Engineer: The target is a TonB C-terminal domain-containing protein from Lysobacter bugurensis.

Target sequence: MRHAPAFLLLIAALAPGLSVRAQESEYPQHMREVLEEHMRNAERHQGHPGKFAMYRRYVELDFGEGAFAREWTRRHGKRIAAPRPPLRAAGDGDPVSVNQPAPAYPPALARSGAGGTVVLVLSVDAEGAVTQVDVETSSGHAGLDAIAQATAYWWQFRPAYEHGNAVRSRVRVPVDFVPPR

Starting minibinder: MIEYKREVEIKYDKETGIYSAIYQYAIIDKDDVRKNRISVYYFEADSLEKVIEKVLNQIKLNIKSE

Analyst: Every structure and binding outcome here is predicted rather than measured.

Engineer: How would you describe the impact of the binder mutations N36D+Y42V?

Analyst: Negative, by prediction. The binder's Y42 lies against target Y105, P107, A110 and P180, with a backbone hydrogen bond to target V178. The smaller valine keeps only Y105 and P107. Binder position 36 switches its hydrogen bond from target Q100 to S97. Losing the ring probably hurts, though neither mutation is isolated.

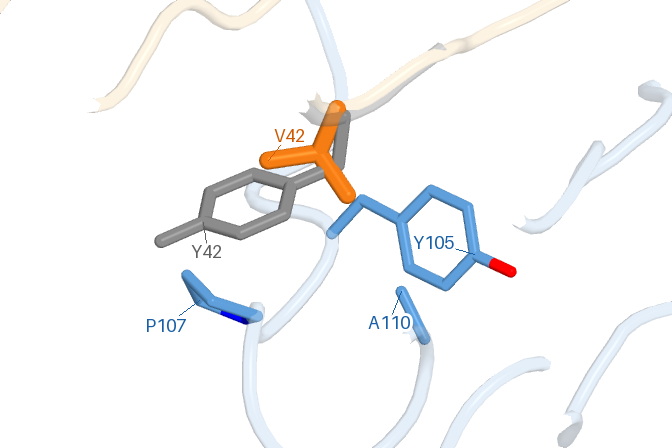
Y42V beside target Y105, P107 and A110, with the old side chain gray, the new one orange and target residues blue. Here and below, any dashes link polar atoms that lie close in one sampled model; some don't hold up in repeat predictions, and the text doesn't count them.

Engineer: Does Q24I+K30E improve complementarity with the target?

Analyst: No, predicted binding worsens. Isoleucine still touches target A102. Glutamate gains a salt bridge with target R88, but lysine's hydrogen bond to the target S97 backbone disappears and the binder shifts. A new charge pair need not mean a net gain.

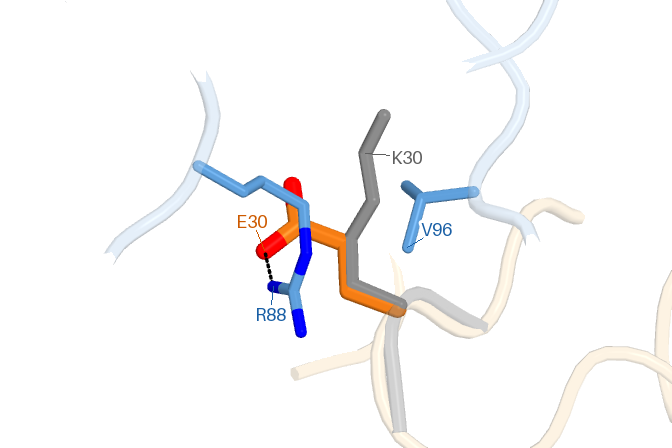
K30E with target R88 and V96.

Engineer: I'm worried R37W+Y41F might wreck binding. Should I be?

Analyst: Yes, binding is predicted to worsen greatly. On the binder's third strand, R37 rests on target P174 and forms a salt bridge with target D176, while Y41 meets target V178. Tryptophan cannot supply that charge, a plausible cause, but the variant cannot be placed reliably.

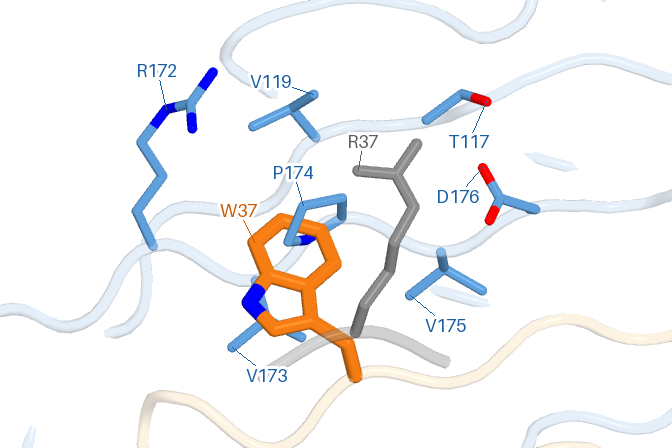
R37W overlaid on the earlier pose, near target P174 and D176.

Engineer: What is the impact of Q24M+S39H?

Analyst: Negligible, according to the prediction, so the starting design stays. Despite a shift in pose, methionine keeps the contact with target A102, and histidine hydrogen-bonds to target D176 as serine does.

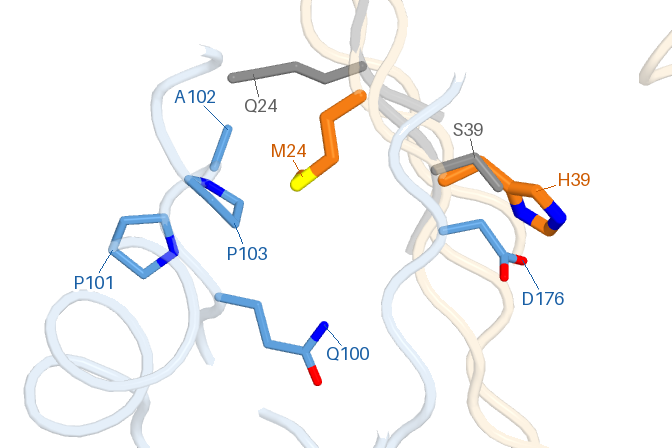
Q24M+S39H with target A102 and D176.

Engineer: Does K11E+I22V improve the fit?

Analyst: Yes, predicted binding improves, making this the best design so far. Binder position 11, on the first strand, has no stable target contact either way, and valine gives up isoleucine's faint brush with target Y105. The pose moves, but the contacts don't explain the gain. Both mutations carry forward.

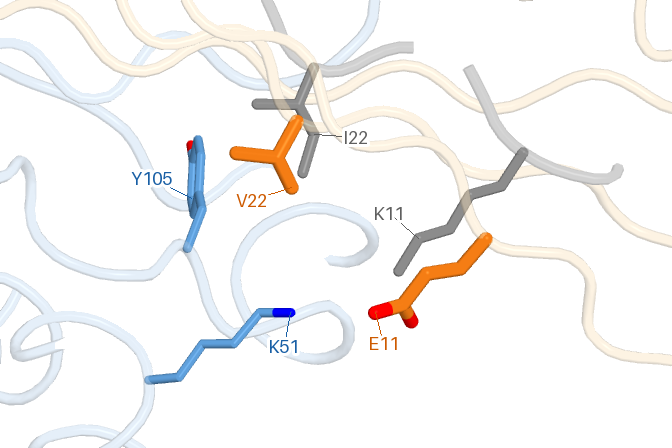
K11E+I22V with target K51 and Y105.

Engineer: Should I worry about adding R37E+I38A?

Analyst: Yes, expect much weaker binding. The binder's I38 nestles against target A102, W155 and V175, and alanine removes most of that hydrophobic bulk. Glutamate puts a negative charge where arginine pairs with target D176. Either could be costly, though no dependable pose emerges to show it.

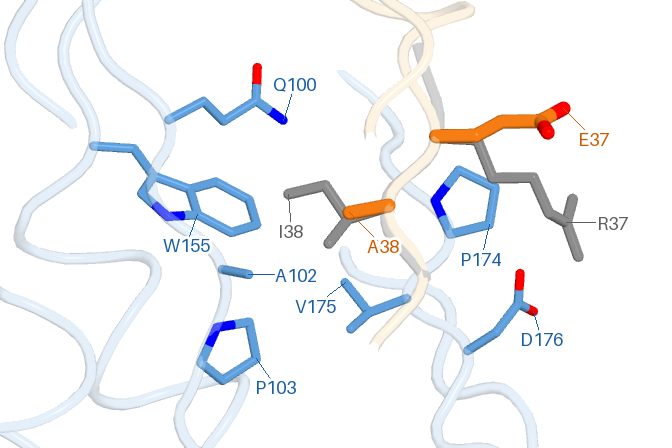
R37E+I38A overlaid on the earlier pose, near target W155, V175 and D176.

Engineer: How does E9L+Y41W affect binding?

Analyst: Negatively, in the prediction. Binder position 9 makes no lasting contact before or after, and tryptophan meets target V178 as tyrosine does. Binder I38 loses touch with target A102, but the contacts offer no clear cause.

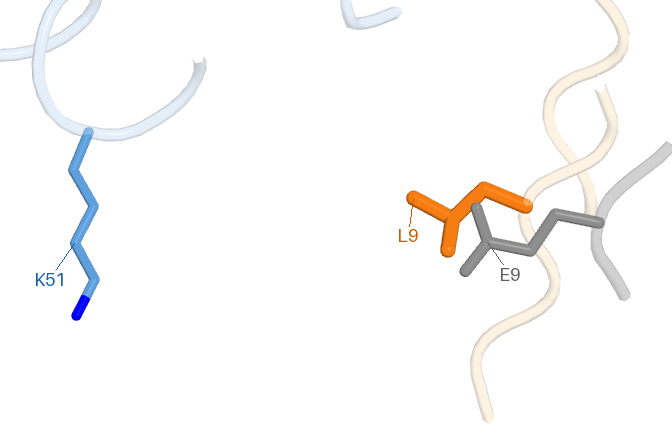
E9L with target K51.

Engineer: Does S39Y+E44D make a better match?

Analyst: No, modelled binding worsens. Tyrosine leans on target D176 without serine's hydrogen bond. Aspartate keeps the salt bridge to target R111 but, being shorter than glutamate, no longer lies against it. Either loss may matter.

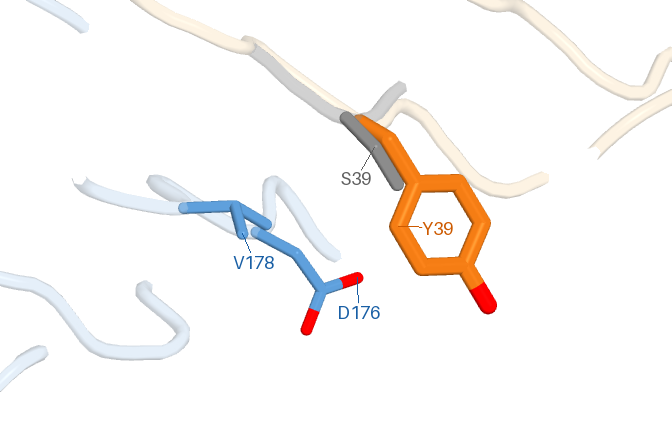
S39Y with target D176 and V178.

Engineer: Could N36Y+V40W wreck binding?

Analyst: Yes, it is predicted to fall sharply. Tyrosine trades a hydrogen bond with target Q100 for contact with target S97 and F157. The binder's V40 sits against target P103 and Y105, whereas tryptophan reaches target A148, T151 and W155, among others. The binder shifts, and its I38 leaves target A102 and V175. The large ring may unsettle neighboring packing despite touching more.

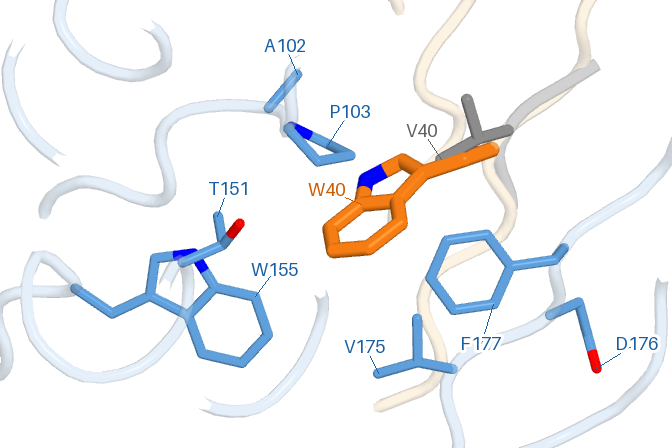
V40W among target P103, T151, W155 and F177.

Engineer: How would you describe the impact of R37I+E44G?

Analyst: Strongly negative, by prediction, with no trustworthy placement. These mutations remove the charges that pair with target D176 and R111, suggesting that salt bridges help secure the binder's third strand.

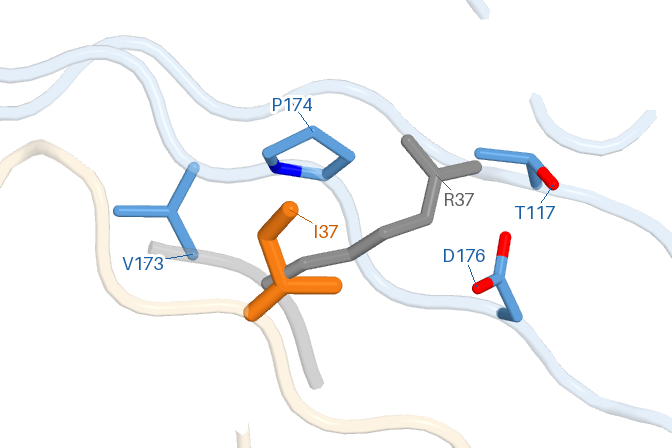
R37I overlaid on the earlier pose, near target P174 and D176.

Engineer: Does Q24W+R37K improve complementarity?

Analyst: No, computed binding worsens. Tryptophan adds contact with target Q100, but lysine only grazes target P174 and D176, and the binder's loop loses hydrogen bonds to target S97 and Q100. Positive charge alone may not replace arginine's reach and broad tip.

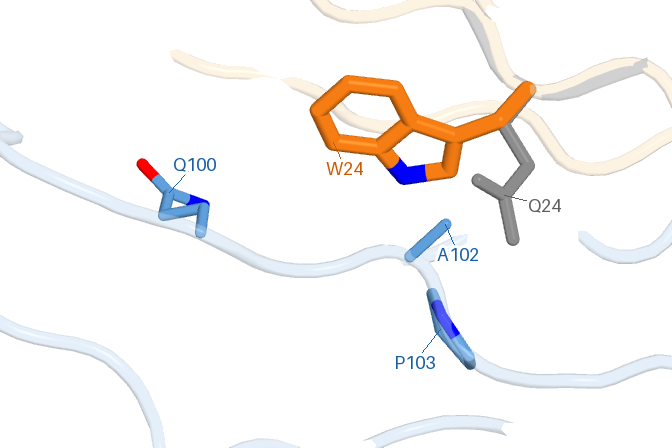
Q24W with target Q100, A102 and P103.

Engineer: Is R37Y+S39H cause for worry?

Analyst: Yes, binding is predicted to worsen. Tyrosine covers target P174 and D176 without a salt bridge, while histidine retains the hydrogen bond to D176. Since S39H appears in an earlier neutral pair, losing arginine is the likelier cause.

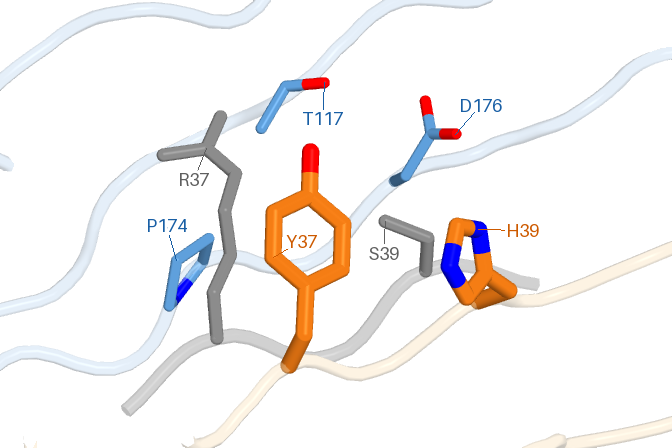
R37Y+S39H with target T117, P174 and D176.

Engineer: What effect does S39K+E44D have?

Analyst: A negative one, in the prediction. Lysine touches target D176 but forms neither serine's hydrogen bond nor a salt bridge. Aspartate again keeps its charge pairing with target R111 and loses the packing. The two effects cannot be separated.

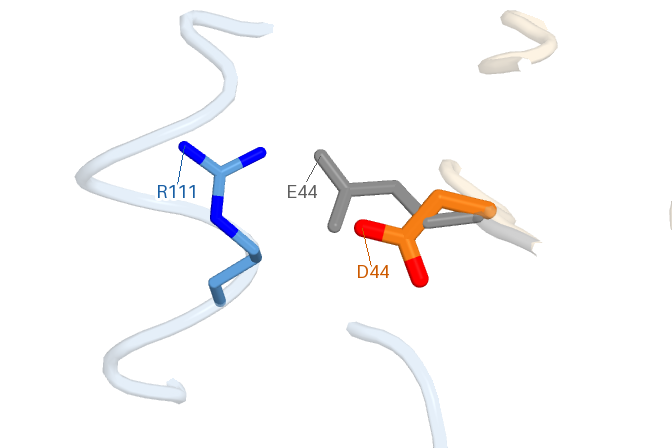
E44D with target R111.

Engineer: Does I38V+V40P improve the fit?

Analyst: No, predicted binding is far worse. Valine largely preserves the contacts of binder position 38. Proline lacks an amide hydrogen, and position 40 loses its backbone hydrogen bonds to target D176 and V178. Binder Y42 also loses its bond to that V178. Broken pairing between binder and target strands is the likely explanation.

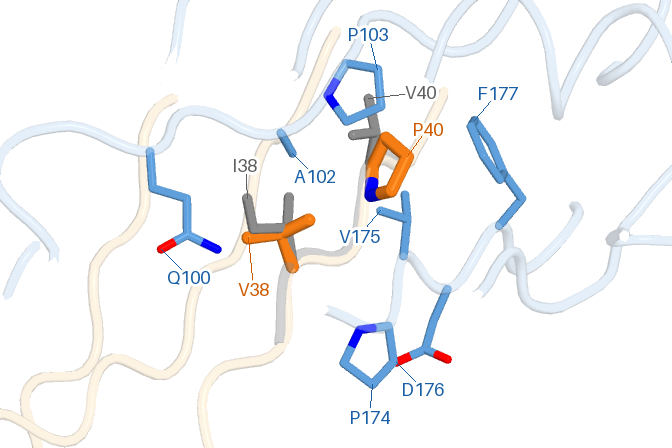
I38V+V40P with target P103, V175, D176 and F177.

Engineer: I'm worried about N36Y+S39T. Should I be?

Analyst: No, it is predicted to enhance binding, and both mutations join the best design so far. In the binder's loop, tyrosine gives up the hydrogen bond to target Q100, makes one to target S97 and settles against target F157 and V173. Threonine keeps serine's bond to target D176 and adds packing. Both seem to add nonpolar contact while still hydrogen-bonding. This also points toward V40W as the problem in the earlier N36Y trial.

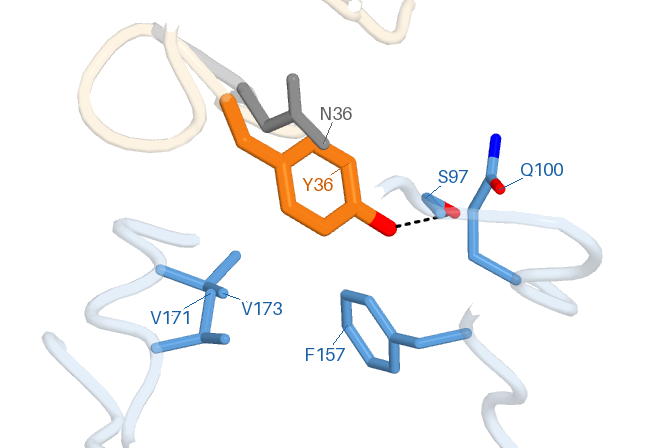
N36Y with target S97, Q100, F157 and V173.

Engineer: How would you describe the impact of I2T+R6K?

Analyst: Positive, by prediction, so both are kept in the best design so far. Neither first-strand position holds a target contact before or after. Elsewhere, binder I28 gains contact with target S97, binder V33 leaves target P95, and binder D32 no longer sits near the like-charged target D94. Less repulsion might help, but any link is indirect.

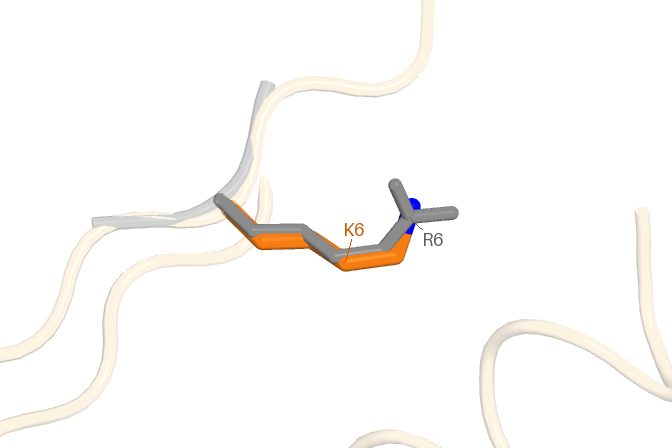
R6K, with no target residue close enough to draw.

Engineer: Does V40M+Y42V improve complementarity?

Analyst: No, modelled binding worsens greatly. Methionine keeps valine's contacts with target P103 and F177, and both positions retain their backbone bonds. But binder position 42 loses target P107 and A110, and binder I38 loses target V175. Both trials with Y42V suggest the ring matters, although methionine's length may contribute.

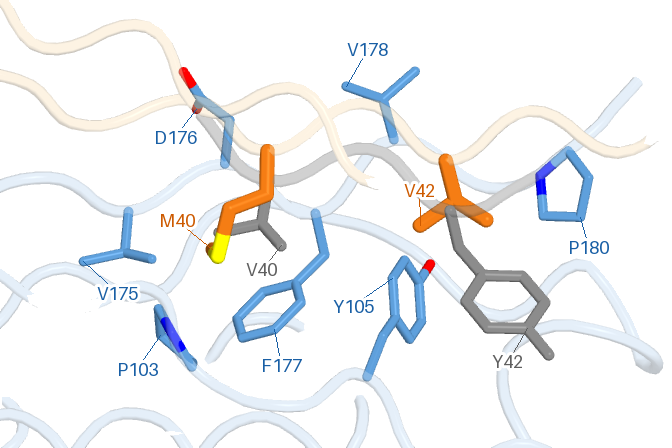
V40M+Y42V with target P103, Y105, F177 and P180.

Engineer: Might E11S+Q24K damage binding?

Analyst: Yes, it is expected to weaken. Binder position 11 still has no steady partner. By now the binder's Q24 hydrogen-bonds to the backbone of target Q100. Lysine loses that bond and brings its positive charge near target R70, both plausible penalties.

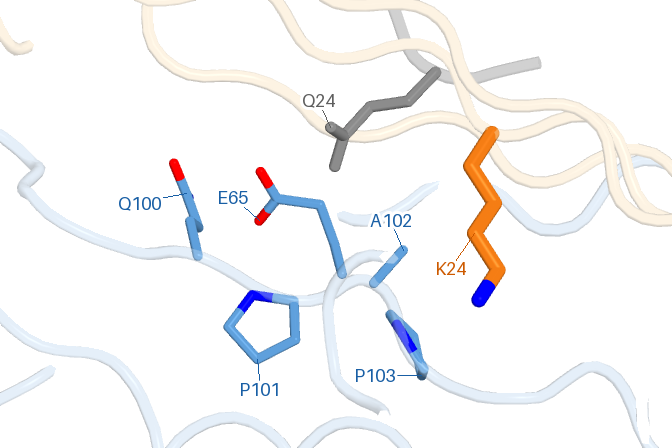
Q24K with target E65, Q100 and A102.

Engineer: Which design is best overall?

Analyst: The one carrying I2T+R6K+K11E+I22V+N36Y+S39T. Its predicted binding is far better than the starting design's, and its interface is modelled with confidence.

Final sequence: MTEYKKEVEIEYDKETGIYSAVYQYAIIDKDDVRKYRITVYYFEADSLEKVIEKVLNQIKLNIKSE

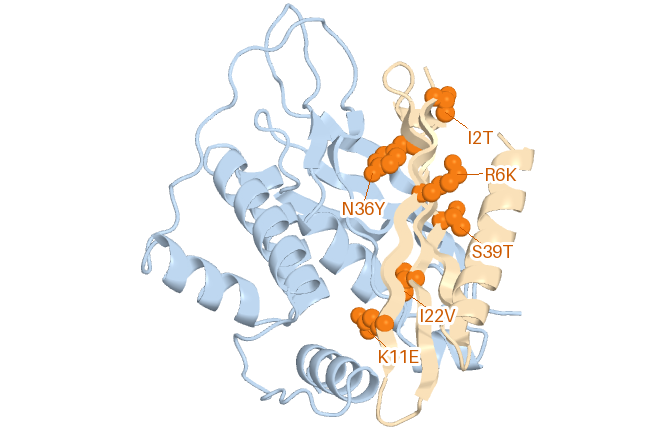
The final complex, with the target pale blue, the binder pale orange and the changed side chains as orange spheres.

Engineer: What does this target want from a binder?

Analyst: The predictions favor a strand whose positions 38, 40 and 42 pair with the backbone of target P174, D176 and V178. They favor hydrophobic isoleucine at binder position 38, compact valine at 40, and tyrosine at 42 spanning target Y105, P107, A110 and P180. Binder R37 and E44 supply salt bridges to target D176 and R111.

Around that core, they prefer a hydrogen-bonding residue such as threonine at binder position 39, tyrosine at 36 against target S97 and F157, and glutamine at 24. They disfavor proline or bulk at 40, a small side chain at 42, replacing arginine at 37 and shortening glutamate at 44. Because the mutations come in pairs, each single-position preference remains an inference.